The target was Immunity protein 48, or possibly one domain of it, and the binder was an 83-residue minibinder.

Target sequence: MKELGKKGDKKELGKEEDKKEFRTDELENDAILAAAASELEQMVNQVCERIGTPLHETTELQRQVLAAFGFGAVYSITHRDRLTEPQAHALSIRMLIKPFNYSEQQAVDFVDDLIRVASNEETHPVMNTIIHRGINGHVQFVQEDHEALGRNIQEILDAVQQ

Starting binder sequence: MRFEDFEGYRERIDRTIDRILEGDEDISYEDLLMLYIYLLRKSEAFRRKYPNLLEFFFAGDKERIIRLFREFLREFWRRRFRR

The predicted pose of the binder on its target:
């Protein structure tokens, strides 16, 4: 009886349950990505509440800063939830589409830029700093330290808008 | 996180394309995501034909994703094969 590791007919009673287990694994991946996307939207909403500016009223500079900050949060979530590189990439694109309202093409191009900047500080030192502050911002959000989160992003916005 | 070179996934992407064209439906979400991102970067025709396809990944509509990929790849890949 060689049934271990095989999806043969010998495990007929377990076949639908094996399918359910495999489908459950894929559903868990979908649930993880969906939960992460929802978490990012909630964090962005909290950030916008703290700075007193709804996302649709932000300037393009503010929106780019917030998006880079949110990309730092994706990095933090990726580590926490052990997302694969394709999953983290897709999550980043999704965040830029909703809630940030970039087009799909803009989101893909911007994520490529963010990845390059995160990998090499010399490419864009200011944006690299924003991404790293976003990592800390995600920790602050998870800890429900909304005042620290607000100060974090407000200091960045003040510095950039000088 | 390392997205420096999606080219390192080329062989895996090519295998996924072949499996979709062969009618295989037991394709992992990760492989489908890799193919999606590859096509978004490499094909203007894909971007124009399938805006917002990413939402089907987050909705868990794997069957729809595979059908749309097969439709696009059959059109695109046949032309490439004839070259």
């Amino acid at each position: 009886m060689k049934e271990l590791g095989k999806k043969g007919d010998k495990k007929e009673l377990g076949k639908e349950e094996d399918k359910k287990e495999f489908r459950t694994d894929e559903l868990e991946n979908d649930a993880i990505l969906a939960a992460a996307a929802s978490e990012l939207e909630q964090m962005v909403n909290q950030v916008c509440e703290r700075i007193g500016t709804p996302l649709h009223e932000t300037t393009e500079l503010q929106r780019q800063v917030l998006a880079a900050f949110g990309f730092g949060a994706v990095y933090s979530i990726t580590h926490r939830d052990r997302l694969t590189e394709p999953q983290a990439h897709a999550l980043s694109i999704r965040m830029l589409i909703k809630p940030f309202n970039y087009s799909e093409q803009q989101a893909v191009d911007f994520v490529d830029d963010l990845i390059r900047v995160a990998s090499n500080e010399e490419t864009h030192p200011v944006m690299n700093t924003i991404i790293h502050r976003g990592i800390n911002g995600h920790v602050q959000f998870v800890q429900e330290d909304h005042e620290a989160l607000g100060r974090n992003i407000q200091e960045i916005l003040d510095a950039v808008q000088q | 996180m390392r997205f420096e070179d999606f080219e390192g996934y080329r062989e895996r992407i090519d295998r996924t394309i072949d499996r979709i064209l062969e009618g295989d439906e037991d394709i992992s979400y990760e492989d489908l995501l890799m193919l999606y991102i590859y096509l978004l970067r490499k094909s203007e025709a894909f971007r124009r034909k399938y805006p917002n396809l990413l939402e089907f990944f987050f909705a868990g509509d794997k069957e729809r994703i595979i059908r749309l990929f097969r439709e696009f790849l059959r059109e695109f890949w046949r032309r490439r094969f004839r070259r």

The target's site was mostly helical, mixing nonpolar residues such as P86, A90, I93 and V108 with charged ones such as E85, R94, E104 and D112. All structures and effects on binding described here came from computation, not experiment. The starting binder, which had no reliably modelled pose, served as the first working design.

## Trial 1: Y29→R and F58→Y

Neither Y29 in the binder's helix 2 nor F58 in helix 4 had assignable contacts. Together, the substitutions were predicted to loosen binding. The pose remained uncertain, leaving the loss unexplained, and the pair was dropped.

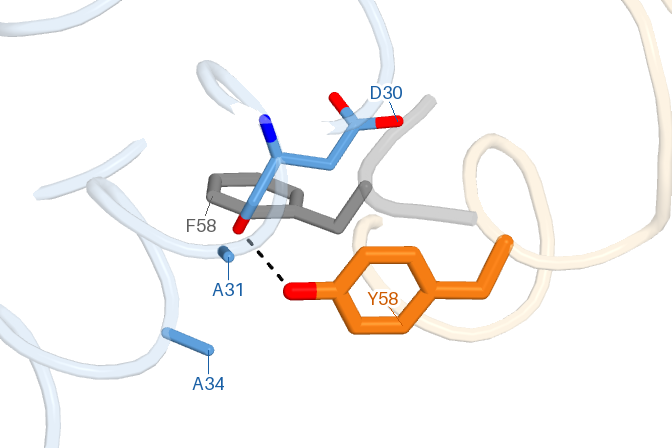
F58→Y near target D30, A31 and A34, with the old binder laid onto the new pose (old side chain gray, new orange, target residues blue). Throughout, dashed lines are the polar contacts of just the one model drawn; only those that persist from model to model count as bonds in the text.

## Trial 2: E4→Y and Y9→K

The binder's E4 lay in a loop and Y9 in helix 1, both without known partners. The computed verdict was neutral for binding. Y4 rested against target E85 and P86, while K9 found no lasting partner. Neither was kept.

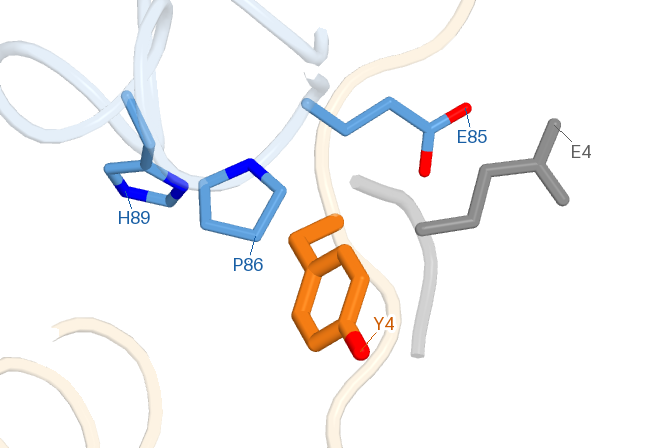
E4→Y near target E85, P86 and H89, with the old binder laid onto the new pose.

## Trial 3: F58→G

This substitution removed the side chain of binder F58, whose contacts were still undefined. The variant was expected to bind less strongly and was discarded. No dependable pose emerged, although glycine may have weakened helix 4.

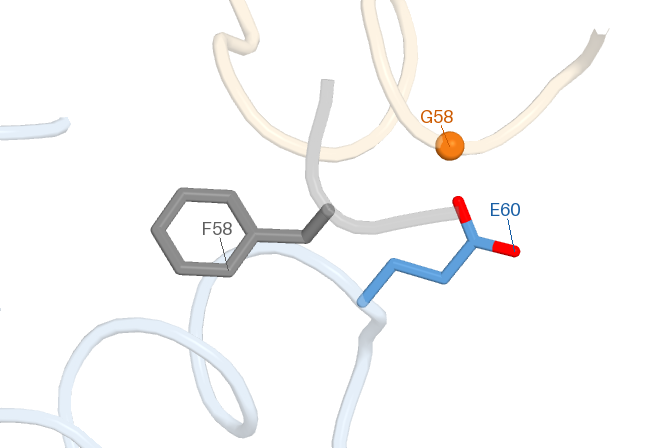
F58→G near target E60, with the old binder laid onto the new pose.

## Trial 4: R2→Q

R2, in the binder's opening loop, had no established contacts. Removing its charge left predicted binding essentially unchanged. The pose was still unresolved, and R2 stayed.

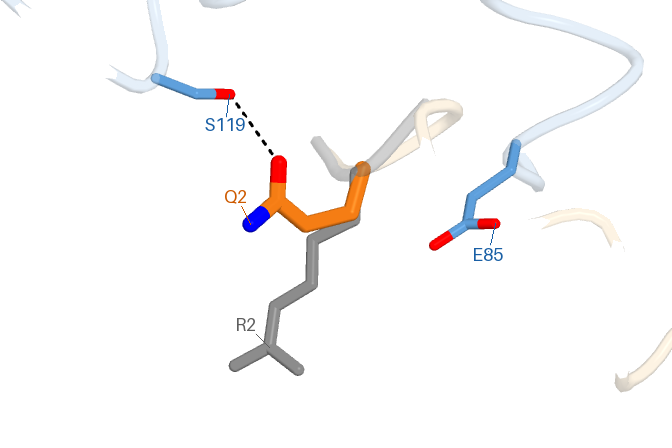
R2→Q with target E85 and S119.

## Trial 5: R41→K and L53→M

The binder's R41 in helix 2 and L53 in helix 4 likewise lacked defined partners. The substitutions tightened predicted binding greatly, and both entered the working design. A credible pose appeared, with K41 packed against target V108 and forming a salt bridge to D112, while M53 made no consistent contact. Lysine's flexible carbon chain and charged tip seemed suited to this mixed surface, but this trial could not apportion credit.

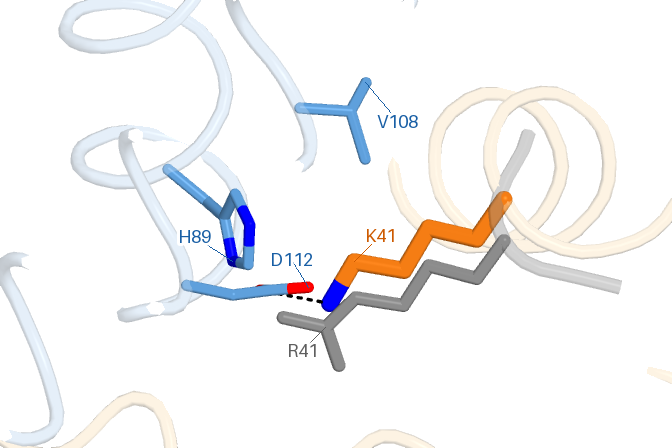
R41→K with target H89, V108 and D112.

## Trial 6: F3→L and R47→K

Binder F3 packed against target E85 and H89, and R47 in helix 3 hydrogen-bonded to target Q105. The pair proved destabilizing for modelled binding and was rejected. L3 kept its neighbors and added target I115, but K47 only grazed E104 and Q105. Binder N52 also lost its backbone hydrogen bond to target E104. New contacts elsewhere apparently did not offset the lost bonds, though neither substitution could be blamed individually.

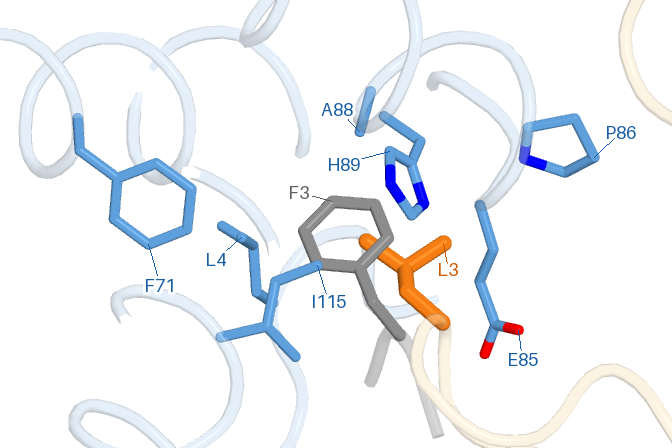
F3→L with target L4, F71, E85, P86, A88, H89 and I115.

## Trial 7: K41→R

Binder K41, which touched target V108 and paired with D112, reverted to arginine. The variant was predicted to bind far less strongly, so lysine stayed. R41 retained the salt bridge but lost the V108 packing, suggesting that fit mattered as well as charge. This isolated K41 as an important part of the gain in trial 5.

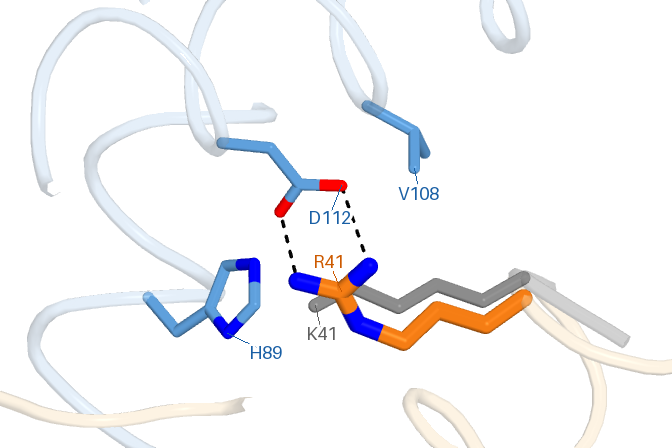
K41→R with target H89, V108 and D112.

## Trial 8: L54→K

L54 in the binder's helix 4 lay against target I93 and R94. Lysine made a much poorer predicted binder and was rejected. The pose became unreliable, plausibly because a positive charge suited neither nonpolar I93 nor positive R94.

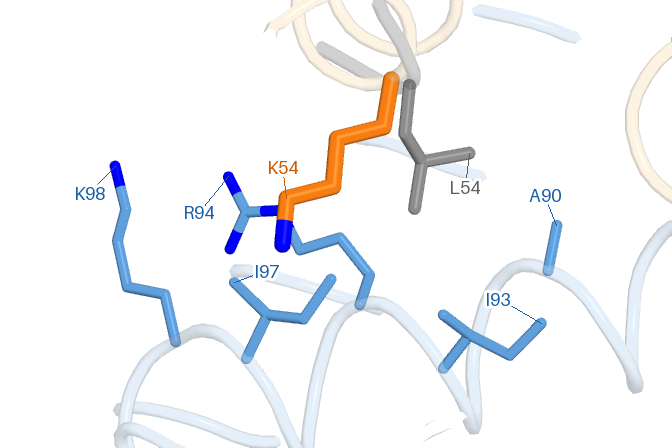
L54→K near target A90, I93, R94, I97 and K98, with the variant laid onto the earlier design's pose.

## Trial 9: S28→E and I37→V

The binder's loop residue S28 brushed target E26, while I37 in helix 2 covered target P86, H89 and A90. The pair sharply loosened computed binding and was dropped. E28 grazed target F22 and E26, V37 held only H89, and binder E30 lost target P86. Reduced packing, repulsion from E26, or both could have been responsible.

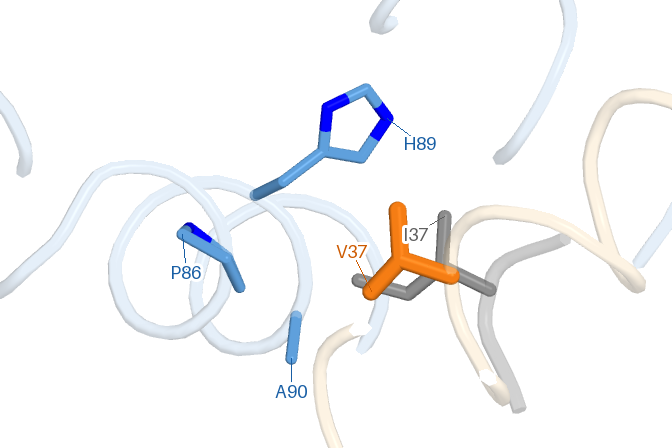
I37→V with target P86, H89 and A90.

## Trial 10: F57→E

F57 in the binder's helix 4 made only glancing contact with target D30. The prediction for glutamate was strongly destabilizing for binding, and F57 stayed. The variant had no trustworthy pose. So slight a contact hardly explained this; the ring may have supported the binder's fold, or D30 may have repelled the new charge.

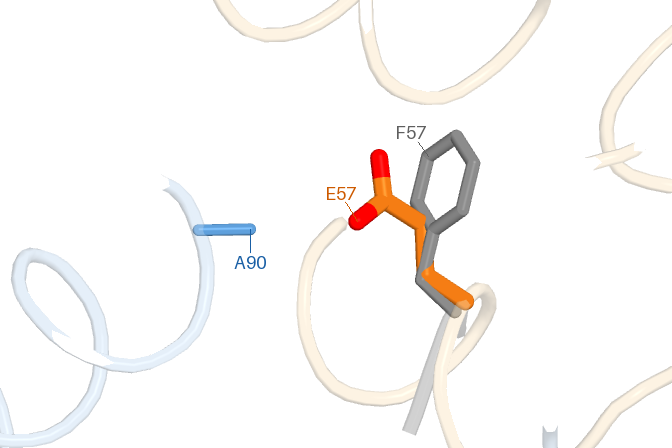
F57→E with target A90.

## Trial 11: N52→F

The binder's loop residue N52 hydrogen-bonded through its backbone to target E104. With phenylalanine, the binder was expected to bind less strongly, so N52 remained. F52 merely skimmed E104, and the bond disappeared. Asparagine may have favored a loop shape that positioned the backbone for bonding.

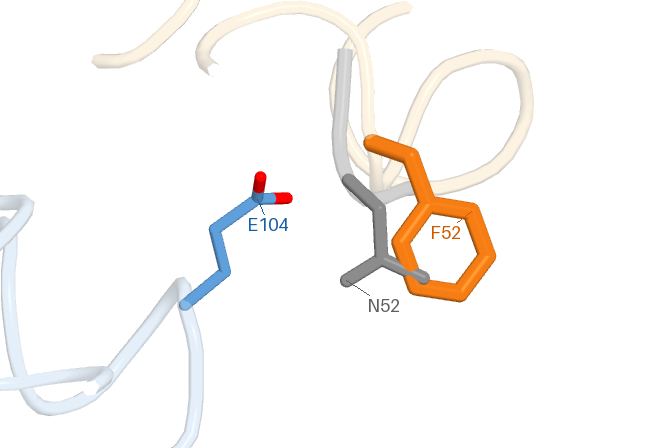
N52→F with target E104.

## Trial 12: Y9→E and L40→E

Binder Y9 hydrogen-bonded to target E85, and L40 in helix 2 packed against target I93 and V108. The substitutions left a far poorer predicted binder, which was discarded. No convincing pose survived. Either glutamate could have been responsible, one by facing acidic E85 and the other by bringing charge into a nonpolar contact.

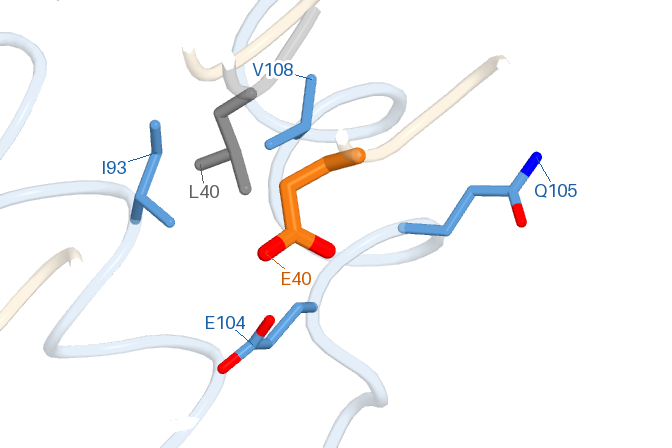
L40→E with target I93, E104, Q105 and V108.

## Trial 13: L54→I

Binder L54, resting on target I93 and R94, was exchanged for its isomer. The substitution tightened predicted binding and joined the working design. I54 touched the same residues, so the contacts did not explain the gain; its branch nearer the backbone may have fitted more snugly.

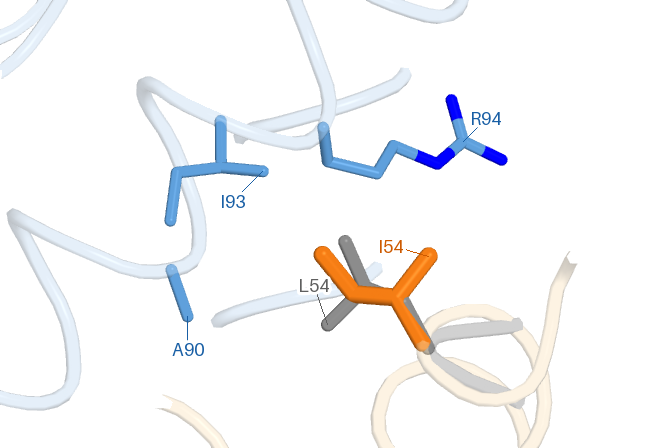
L54→I with target A90, I93 and R94.

## Trial 14: M53→F and I54→L

Binder M53 scarcely reached target E104, while I54 packed against target I93 and R94. The computed verdict was strongly destabilizing for binding, and both were rejected. F53 had no stable partner, L54 kept the same neighbors, and binder F58 lost target A90. The loss exceeded the gain in trial 13, suggesting that F53 added to the cost of restoring leucine.

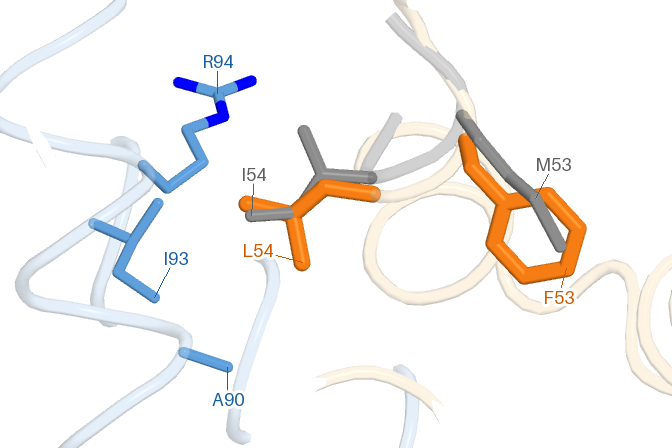
I54→L and M53→F with target A90, I93 and R94.

## Trial 15: I54→F

Binder I54, against target I93 and R94, was replaced by an aromatic residue. The variant was predicted to bind much less strongly, so I54 stayed. F54 additionally reached target A90 and I97. Despite other new contacts, binder L33, L40 and F58 lost target P86, I93 and A90, respectively. The bulky ring probably displaced the surrounding packing.

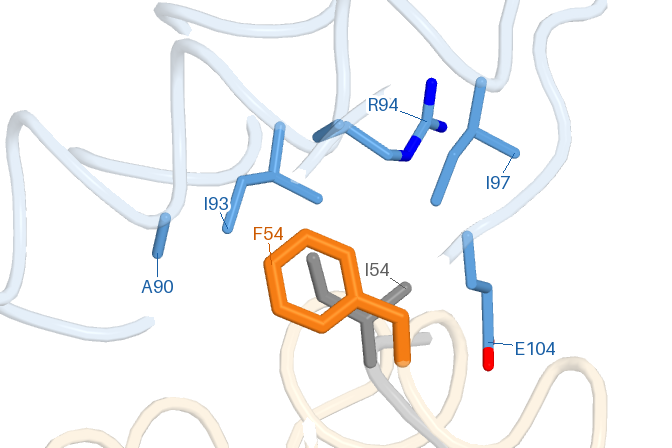
I54→F with target A90, I93, R94, I97 and E104.

## Trial 16: F56→L

F56 in the binder's helix 4 had no persistent target contact. Leucine left predicted binding about the same and was not adopted. L56 also made no lasting contact, consistent with a position outside the interface.

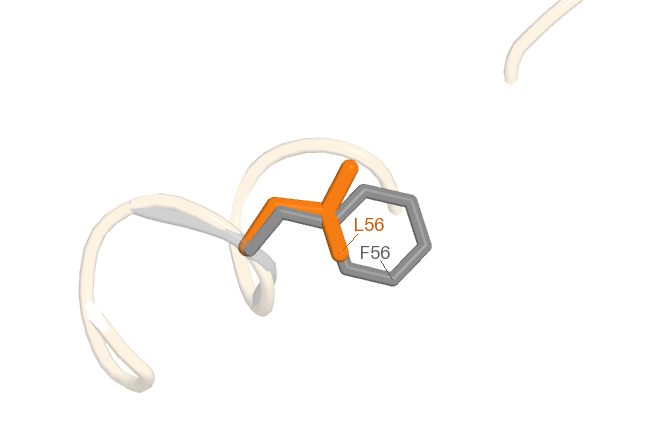
F56→L, with no target residue close enough to be drawn.

## Trial 17: S28→P

Binder S28 lightly touched target E26. Proline preserved modelled binding but was not carried forward. P28 lost that touch, which suggested that it had contributed little.

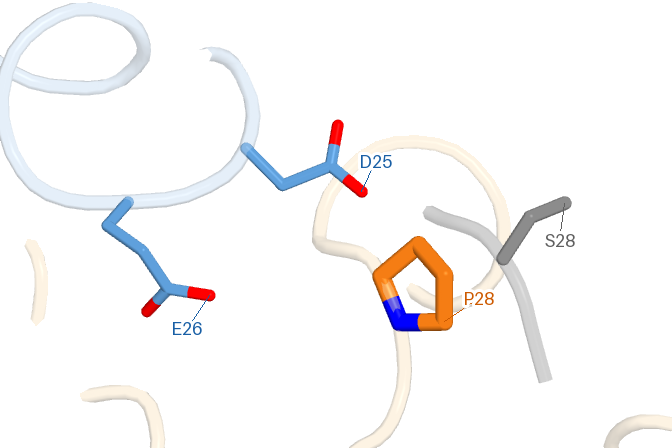
S28→P with target D25 and E26.

## Trial 18: E30→D

E30 in the binder's helix 2 packed against target T84 and P86. The shorter acid was computed to stabilize binding and was kept. Binder D30 retained that packing and hydrogen-bonded to target T84 and Q87, probably because its carboxylate was better placed. Binder I37 meanwhile traded target P86 for I93.

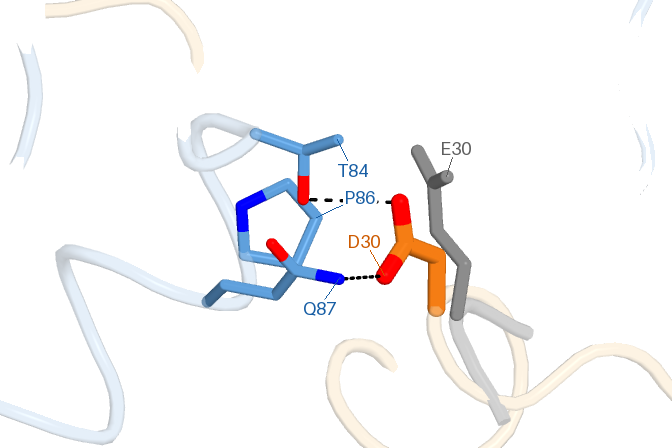
E30→D with target T84, P86 and Q87.

## The final design and the target's preferences

The best design carried E30→D, R41→K, L53→M and L54→I. It had a confidently modelled interface and far stronger predicted binding than the start.

Final binder sequence: MRFEDFEGYRERIDRTIDRILEGDEDISYDDLLMLYIYLLKKSEAFRRKYPNMIEFFFAGDKERIIRLFREFLREFWRRRFRR

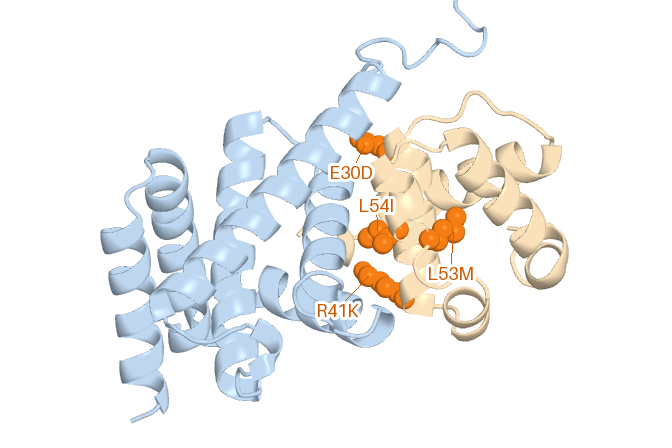
The whole final complex, with the target pale blue, the binder pale orange and side chains that differ from the start as orange spheres.

The predictions favored a nonpolar center of well-fitted side chains, notably isoleucine at binder position 54 against target I93 and R94. Around it, binder L33 and M34 covered target P86, I37 met H89, A90 and I93, L40 met E104 and V108, and F58 spanned target L33, A37, A90, L91 and R94. These supporting positions were never varied alone in a well-defined pose.

Among polar residues, the predictions favored lysine at binder position 41 for target V108 and D112, aspartate at 30 for T84 and Q87, and asparagine at 52 for the backbone bond to E104. Binder Y9 also hydrogen-bonded to target E85, while E55 and K62 formed salt bridges with target R94 and E26, respectively.

The predictions disfavored lysine or phenylalanine at binder position 54, arginine at 41, phenylalanine at 52 and glutamate at 57. Paired substitutions gave less certain warnings against shrinking I37 or placing acids at 9 and 40. Overall, close fit appeared to matter more than reaching additional target residues.